Designing an antibody Fv against a bacterial peroxiredoxin

How do you grip a protein surface made largely of loops and studded with charge? This site on a bacterial peroxiredoxin mixes acidic and basic side chains with small hydrophobic patches. Its polar groups are comfortable in water, so a binder has to offer something in return for covering them.

The target sequence: MNNKLGILVSSDRHIDHLIGITKAAYRAGKKVTIFLTNRAVLLTKNKKFTELEGLCHISLCSLCMESFKVDKPVPIVNEKDFGTQMRNVVIMKECDRYIVL

The starting Fv: VH: EVQLVQSGAEVKKPGSSVKVSCKASGGTDGHFDYSWVRQAPGQGLEWMGGIESFADTANYAQKFQGRVTITADESTSTAYMELSSLRSEDTAVYYCARDKYTNKGMGIWGQGTLVTVSS VL: NFMLTQPHSVSESPGKTVTISCTRSSGSIKDHYLYWYQQRPGSAPTTVIYRNTKRPSGVPDRFSGSIDSSSNSASLTISGLKTEDEADYYCQSYDDDNDAWVFGGGTKLTVL

Backbone model:
């Protein structure tokens, strides 16, 4: 069944698209997981980031947080979801489809 | 409205195992974590472990590592906790709780399952 | 590893204000969200504060949470105490070094 969508985000420039895609997928009954890597960890400081609350699961690269000086805690992201690339691979492997932003 | 309904109370002998179920009514809507928390009589809350149902990834408290197994069955919306090598000190109420995506904490709790370990 | 230390019990009269402390033994308390749960006798716990200061829907605004970095502690403050507030209260935070949730020891609130 095509009900699990992964979104890999590597840029901080696409918050409106990320929110739009996530809302549309949620309305279509999809289970959404988002992985934030590289500059995308900065999206946790964007005021619009909280629009994702309740619509998806979010995880992020902890090394990237250090590189871009994003301090914990961050909104919405579960405390256990500050992961490695290996955790991202495990999560994305369970998706029927994924897209890159 | 989601409810978590747990299996009934159990009486067990030392050295045996117990498996408690936690069924979500109203289905599930994707990614979520279950947590298992126990409370011995007159004592505080103790986190045992949890599972993310999307990837079947379980984490366990160090105290229970090797004795506890947490699983989930997405098709039945049911989580399970199995505790082995039971001792009298494992007598407690065992709760399942839904650990939300949004770091709002454990917002939905089951009714609790009393497990009594006695000779 | 860290511990969250709470007073064993506190008491106060109806209409007054009580503060329950939660002190983190190691690491900075402000680096992780702090959660507070209420447990009435015979019932499962319920969330009263999440993300340090936020109240879930249905929790009265007389419940408030705060963080004090200088004492490495969190506080739950209940103003306008009612007899229905008599319960056990637990703080909770996450230990990302061990991928584990940690509860405080609990505080019994008595409303005299």
């Amino acid at each position: 069944m095509n009900n699990k969508l992964g979104i890999l985000v590597s840029s901080d420039r696409h918050i409106d698209h990320l929110i739009g895609i996530t809302k549309a997928a949620y309305r279509a009954g999809k289970k959404v997981t988002i992985f934030l890597t590289n500059r995308a960890v900065l999206l946790t400081k964007n005021k619009k980031f909280t629009e994702l609350e309740g619509l998806c699961h979010i995880s992020l690269c902890s090394l990237c947080m250090e590189s871009f000086k994003v301090d914990k805690p961050v909104p919405i992201v579960n405390e256990k979801d500050f992961g490695t690339q290996m955790r991202n691979v495990v999560i994305m492997k369970e998706c029927d489809r994924y897209i890159v932003l | 409205e989601v409810q978590l309904v747990q299996s009934g109370a159990e009486v067990k002998k030392p050295g045996s195992s117990v498996k408690v179920s936690c069924k979500a009514s109203g289905g599930t809507d994707g990614h979520f974590d279950y947590s298992w928390v126990r409370q011995a009589p007159g004592q505080g809350l103790e986190w045992m472990g949890g599972i993310e149902s999307f990837a079947d990834t379980a984490n366990y408290a160090q105290k229970f590592q090797g004795r506890v197994t947490i699983t989930a069955d997405e098709s039945t919306s049911t989580a399970y906790m199995e505790l082995s090598s039971l001792r009298s000190e494992d007598t407690a109420v065992y709760y399942c709780a839904r650990d939300k995506y949004t770091n709002k904490g454990m917002g939905i709790w089951g009714q609790g399952t009393l497990v009594t370990v006695s000779s | 590893n860290f511990m969250l230390t709470q007073p064993h019990s506190v008491s106060e009269s109806p209409g007054k204000t009580v503060t329950i402390s939660c002190t983190r033994s190691s690491g900075s308390i402000k680096d992780h969200y702090l959660y507070w749960y209420q447990q009435r006798p015979g019932s499962a716990p319920t969330t009263v504060i999440y993300r340090n200061t936020k109240r879930p829907s249905g929790v009265p605004d007389r419940f408030s949470g705060s963080i004090d970095s200088s004492s490495n502690s969190a506080s739950l403050t209940i103003s306008g105490l009612k007899t229905e507030d008599e319960a056990d209260y637990y703080c909770q935070s996450y230990d990302d070094d061990n991928d584990a949730w940690v509860f405080g020891g609990g505080t019994k609130l008595t409303v005299l």

Every structure and binding effect described here is a computed prediction, and none is a measurement. Numbering is sequential along each chain instead of following an antibody scheme. Binder residues carry VH or VL, and unlabelled residues belong to the target. Each variant is made from and compared with the parent, the best design so far.

1. Does threonine in place of VL Tyr33 make a better binder? Prediction: yes, and this variant becomes the parent. In CDR-L1, the tyrosine lies against Pro73, Val74 and Pro75, hydrogen-bonds to the Val74 backbone and reaches Glu79 through its own backbone. Threonine concentrates on Glu79, packing against it and hydrogen-bonding to it. Elsewhere VH gains contacts with Lys31, Val32 and Gly54, while VL Arg51 loses its salt bridge to Glu53. The smaller side chain may let the whole Fv settle more comfortably.

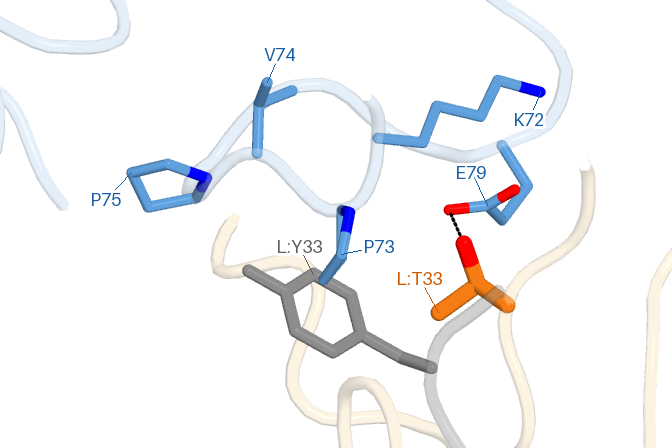
Threonine (orange) in place of VL Tyr33 (gray), with target residues including Pro73, Val74, Pro75 and Glu79 in blue. Throughout, dashed lines are the polar contacts of just the one model drawn; the text follows the consensus of the predictions, so the two can differ.

2. How does isoleucine in place of VH Tyr101 change the interaction? Prediction: it weakens it greatly. This CDR-H3 tyrosine rests against His57, and with isoleucine no reliable bound arrangement emerges. A branched aliphatic group may be a poor substitute for a flat ring beside histidine.

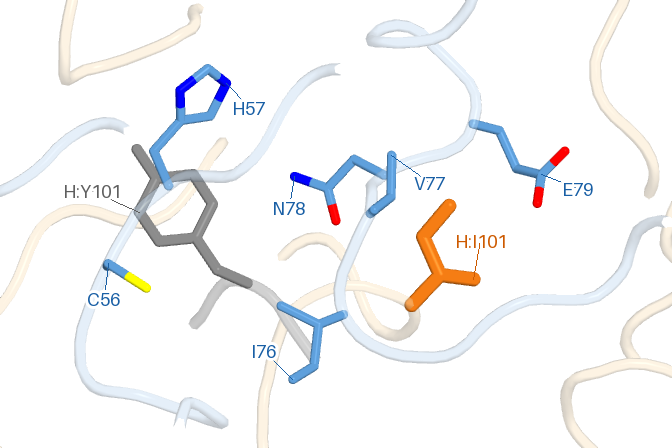
Isoleucine in place of VH Tyr101, laid onto the parent's pose, with Cys56, His57 and Ile76.

3. With phenylalanine in place of VH Asp29 and isoleucine in place of VH Tyr101, is the complex more or less stable? Prediction: much less stable. In the parent, the backbone of VH Asp29 in CDR-H1 hydrogen-bonds to Tyr26. The variant cannot be placed with confidence, so its contacts are unknown, but phenylalanine evidently fails to rescue the isoleucine swap.

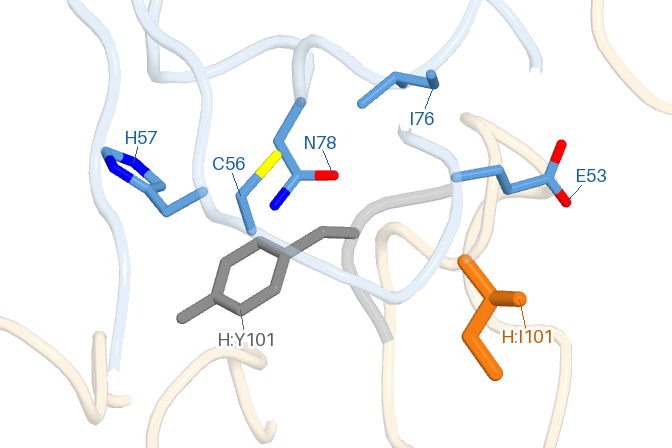
Isoleucine in place of VH Tyr101, laid onto the parent's pose, with Glu53, Cys56 and His57.

4. Does glycine in place of VH Thr102 improve on the parent? Prediction: no, it binds far more poorly. This CDR-H3 threonine packs against Glu53 and pairs its backbone with that of Ile76. Glycine only grazes both. Removing the side chain probably costs packing and loosens the loop.

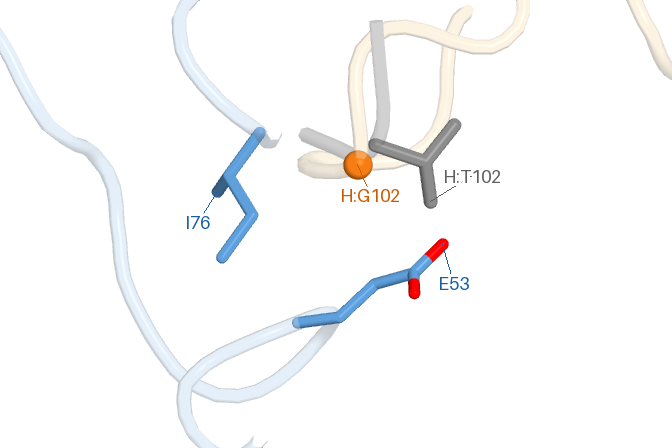
Glycine in place of VH Thr102, with Glu53 and Ile76.

5. What happens to the interaction with glutamine in place of VH Phe54 and arginine in place of VH Asn103? Prediction: it becomes much weaker. The CDR-H2 phenylalanine nestles among Lys4, Lys31, Val32, Thr33, Ile91 and Cys95, while the CDR-H3 asparagine hydrogen-bonds to Glu79 and the backbone of Val74 and Val77. The variant has no dependable pose. Either lost ring packing or disrupted hydrogen bonding could be responsible.

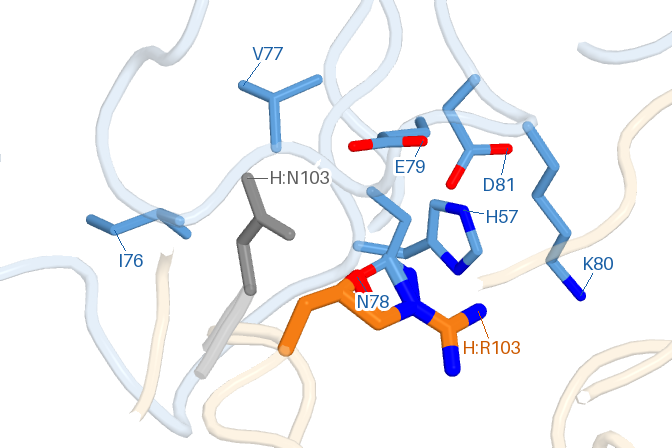
Arginine in place of VH Asn103, with His57 and the stretch from Ile76 to Asp81.

6. Does lysine in place of VL Tyr35 make the complex more or less stable? Prediction: much less stable. This CDR-L1 tyrosine leans on Glu79 and hydrogen-bonds to it. Lysine looks like a natural partner for glutamate, yet no convincing complex results. Opposite charge apparently cannot replace the ring's shape and well-placed hydroxyl.

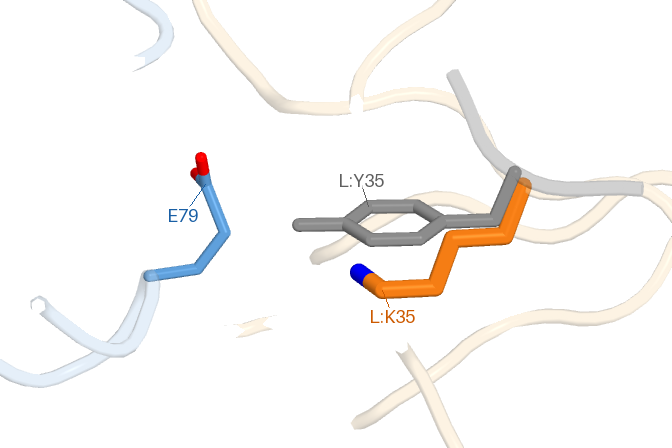
Lysine in place of VL Tyr35, with Glu79.

7. Is the binder better with glutamine in place of VH Asp99 and isoleucine in place of VH Tyr101? Prediction: no, it is far poorer. In the parent's CDR-H3, the aspartate only brushes Asn78 and the tyrosine meets His57. The variant's placement is uncertain, as with isoleucine alone, so it says little about glutamine.

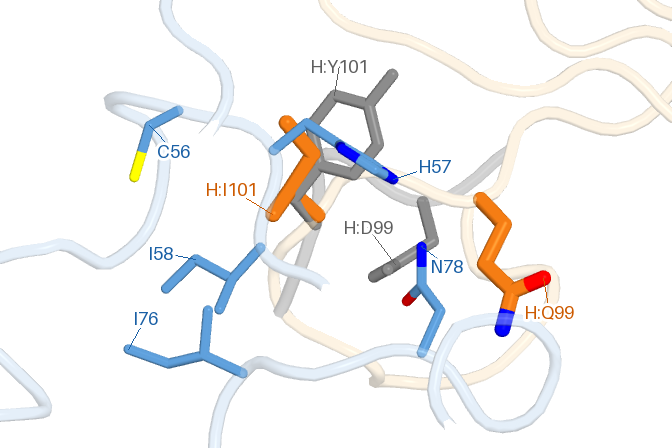
Glutamine in place of VH Asp99 and isoleucine in place of VH Tyr101, with Cys56, His57 and Asn78.

8. How does serine in place of VH Tyr101 affect the interaction? Prediction: it weakens it. Serine gives up the His57 packing and only skims Cys56, Ile76 and Asn78, while VH His31 picks up contact with His57. The penalty is milder than with isoleucine, suggesting that losing the ring hurts and an ill-fitting replacement hurts more.

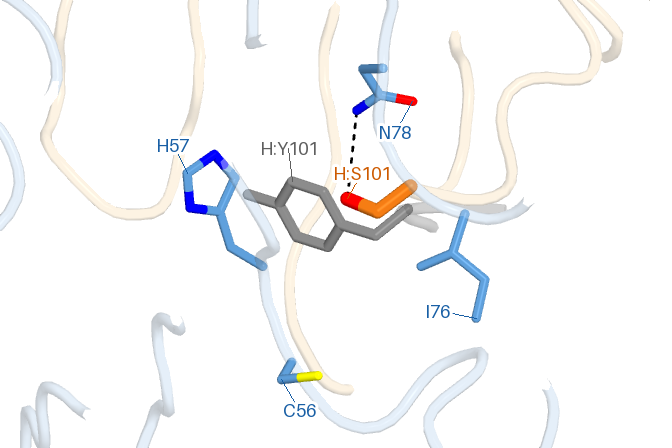
Serine in place of VH Tyr101, with Cys56, His57, Ile76 and Asn78.

9. Is the complex more or less stable with phenylalanine in place of VH Asp29 and leucine in place of VH Tyr101? Prediction: much less stable. No trustworthy structure shows what becomes of the contacts with Tyr26 and His57. The result fits a preference for a ring at VH position 101, although leucine is not tested alone.

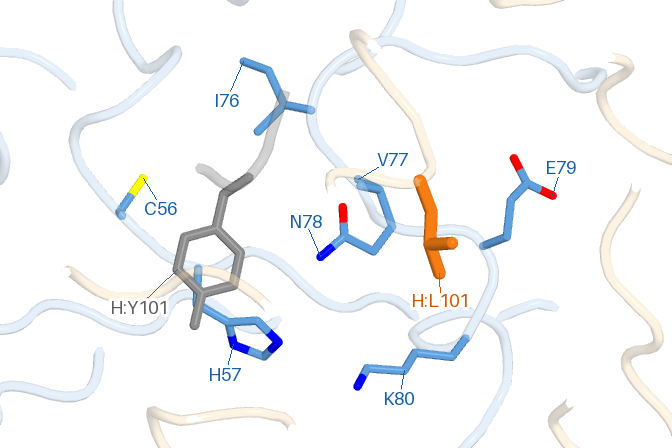
Leucine in place of VH Tyr101, laid onto the parent's pose, with Cys56, His57 and Asn78.

10. Do alanine in place of VL Asp96 and glutamate in place of VL Asp99 make a better binder? Prediction: yes, and both swaps join the parent. These CDR-L3 aspartates sit at the rim, the first near Lys72 and Glu79, the second near Lys80. Neither replacement keeps a steady contact. VH Asn103 gains packing with Asn78 and VL Thr33 with Pro73, while VH Asn103 and VL Tyr35 lose hydrogen bonds to Glu79. Removing negative charge near Glu79 may help, but the contacts do not clearly explain the gain, and neither swap can be credited alone.

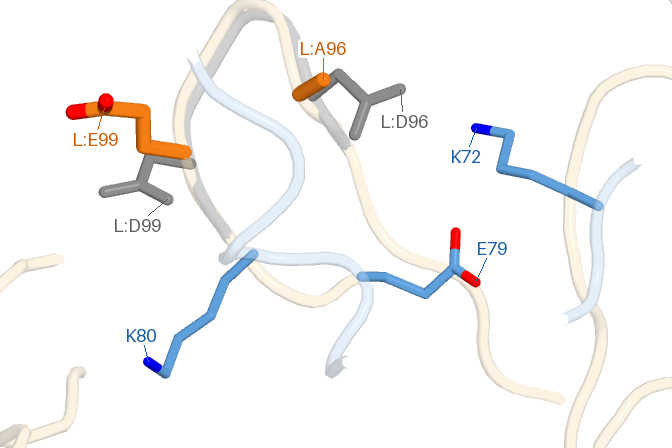
Alanine in place of VL Asp96 and glutamate in place of VL Asp99, with Lys72, Glu79 and Lys80.

11. What does histidine in place of VH Asn103 do to the interaction? Prediction: it weakens it. Histidine still touches Ile76, Val77 and Asn78 but loses the hydrogen bonds to the Val74 and Val77 backbone. Neighbouring VH Thr102 also loses its backbone bond to Ile76. Asparagine's compact amide, both donor and acceptor, seems better shaped for this loop.

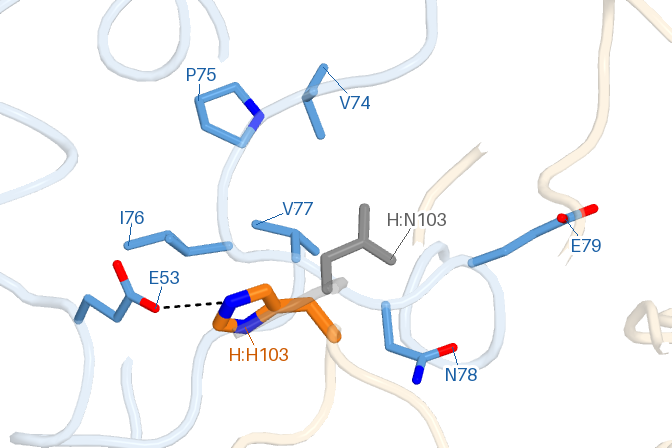
Histidine in place of VH Asn103, with Glu53 and the stretch from Val74 to Glu79.

12. With phenylalanine in place of VL Thr33, is the complex more or less stable? Prediction: much less stable. The ring lies along Pro73, Val74 and Pro75, much like the original tyrosine, and gives up threonine's packing and hydrogen bond with Glu79. The backbone bond between VH Thr102 and Ile76 also goes. Both aromatics trail threonine, which suggests that a small polar group suits this spot.

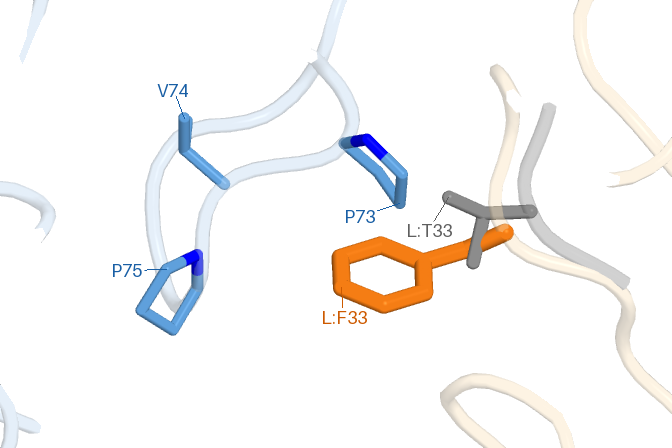
Phenylalanine in place of VL Thr33, with Pro73, Val74 and Pro75, and the parent laid onto the new pose.

13. Do isoleucine in place of VH Tyr101 and glycine in place of VH Thr102 improve the binder? Prediction: no, it is poorer. Isoleucine meets Gly54 and Cys56 but misses His57, and glycine loses the Glu53 packing and Ile76 backbone bond. The drop is smaller than for either swap alone. Glycine might help accommodate isoleucine, though the parent also differs between these comparisons.

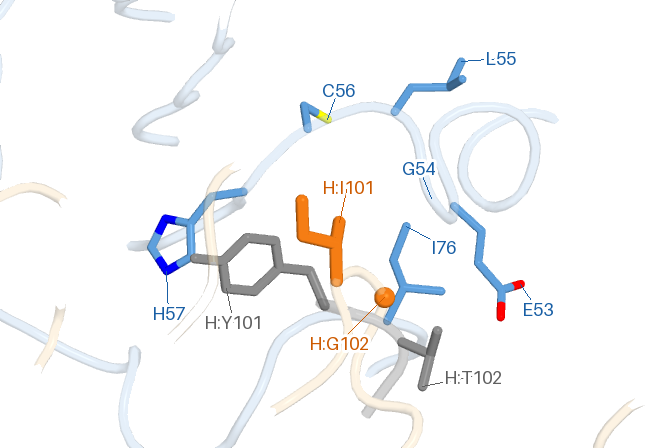
Isoleucine in place of VH Tyr101 and glycine in place of VH Thr102, with Glu53 through His57 and Ile76.

14. How does valine in place of VL Leu34 change the interaction? Prediction: it likely makes no difference, and the parent stays. Neither side chain holds a steady target contact at this CDR-L1 position. A few contacts shift elsewhere, but a conservative hydrophobic swap here appears to be tolerated.

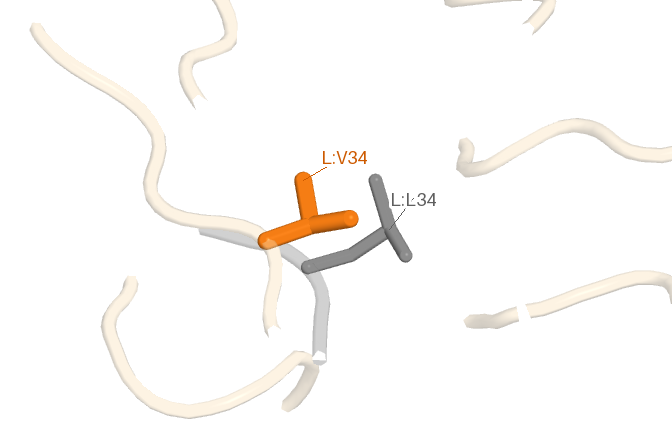
Valine in place of VL Leu34, with no target residue close enough to draw.

15. Do arginine in place of VH Thr28 and glycine in place of VH Thr102 raise or lower the complex's stability? Prediction: they lower it sharply. In CDR-H1, where threonine has no steady contact, arginine reaches Tyr26 and hydrogen-bonds to its backbone. Glycine keeps the Ile76 backbone bond this time but again loses the Glu53 packing. That hints that the VH Thr102 side chain itself matters, although arginine's effect is not isolated.

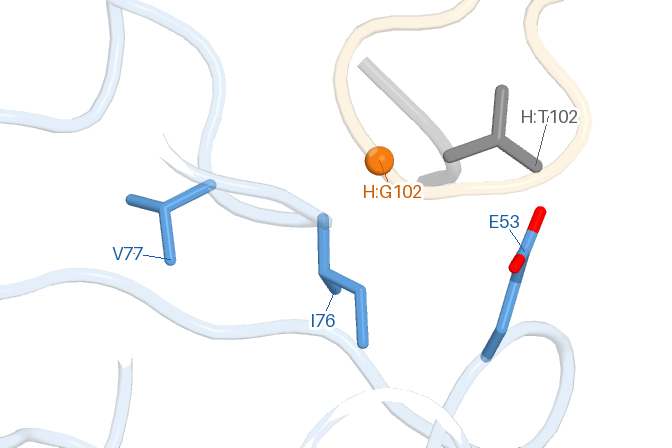
Glycine in place of VH Thr102, with Glu53, Ile76 and Val77.

16. Is the binder better with glycine in place of VH Thr102 and asparagine in place of VL His32? Prediction: no, it is poorer. In CDR-L1, asparagine hydrogen-bonds to Glu79, where histidine has no steady partner. Glycine trades the Glu53 and Ile76 contacts for a backbone bond to Asn78. The new bonds apparently fall short of replacing threonine.

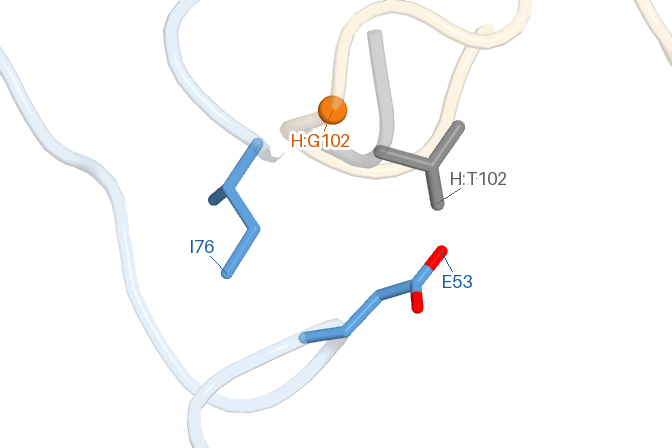
Glycine in place of VH Thr102, shown with Glu53 and Ile76.

17. How does tyrosine in place of VH Asn103 alter the interaction? Prediction: it weakens it. Tyrosine touches Glu53, Ile76 and Asn78 and hydrogen-bonds to Glu53, but the bonds to the Val74 and Val77 backbone disappear. Histidine loses the same bonds, which strengthens the inference that they are what makes asparagine valuable.

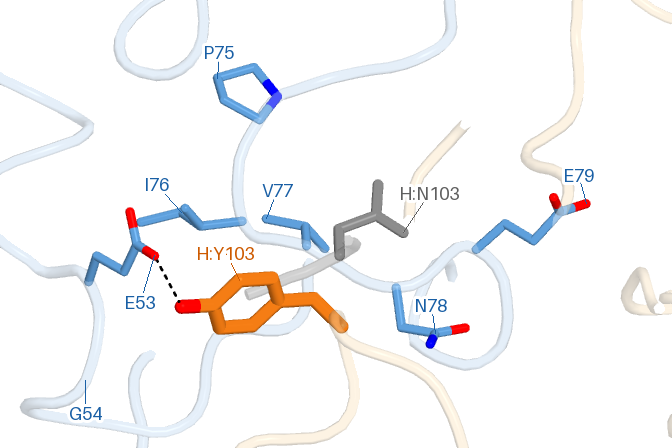
Tyrosine in place of VH Asn103, with Glu53, Ile76, Val77 and Asn78.

18. With proline in place of VH Lys104, is the complex more or less stable? Prediction: much less stable. This CDR-H3 lysine forms a salt bridge with Glu53. Proline sits against Asn78 instead, the pose shifts, and VH Phe54 loses its backbone bond to Lys4. Both the lost charge and proline's constrained backbone may contribute.

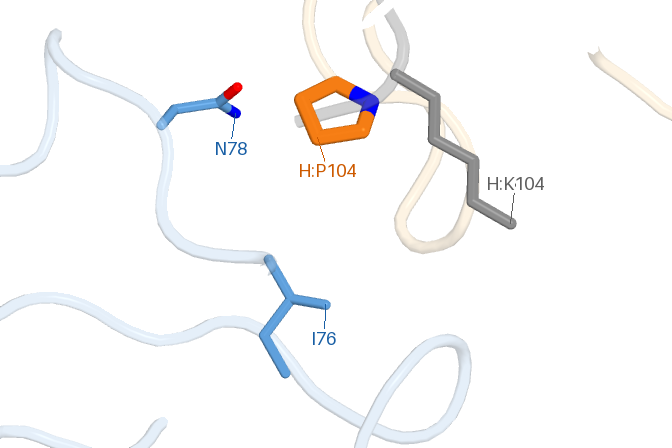
Proline in place of VH Lys104, with Ile76 and Asn78, and the parent laid onto the new pose.

The best design overall is variant 10, carrying threonine in place of VL Tyr33, alanine in place of VL Asp96 and glutamate in place of VL Asp99. It is predicted to bind far better than the starting Fv, with moderate confidence in the modelled interface.

Its sequence: VH: EVQLVQSGAEVKKPGSSVKVSCKASGGTDGHFDYSWVRQAPGQGLEWMGGIESFADTANYAQKFQGRVTITADESTSTAYMELSSLRSEDTAVYYCARDKYTNKGMGIWGQGTLVTVSS VL: NFMLTQPHSVSESPGKTVTISCTRSSGSIKDHTLYWYQQRPGSAPTTVIYRNTKRPSGVPDRFSGSIDSSSNSASLTISGLKTEDEADYYCQSYDADNEAWVFGGGTKLTVL

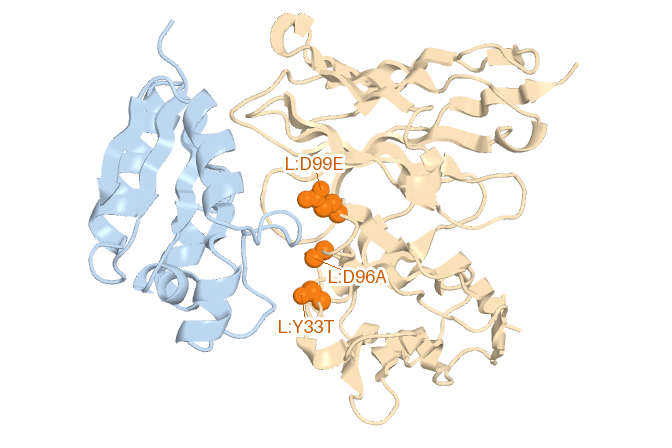
The final complex, with the target pale blue, the binder pale orange and the side chains that differ from the start as orange spheres.

So what does this target want? The predictions favor keeping the centre of CDR-H3 intact: an aromatic ring at VH 101 against Cys56 and His57, threonine at VH 102 beside Glu53 and Ile76, a compact amide at VH 103 for the Val74 and Val77 backbone, and lysine at VH 104 facing Glu53. VH His31 and VH Phe54 cover the patch around Lys31 and Val32, although no variant isolates their contributions.

On VL, the predictions favor a small hydrogen-bonding side chain at position 33 and tyrosine at position 35, both against Glu79, plus alanine at 96 and glutamate at 99 taken together. They disfavor aromatic bulk at VL 33, lysine at VL 35, aliphatic or small residues at VH 101, glycine at VH 102, rings at VH 103 and proline at VH 104. Even on this charged surface, a side chain seems to need the shape to fit as well as suitable chemistry.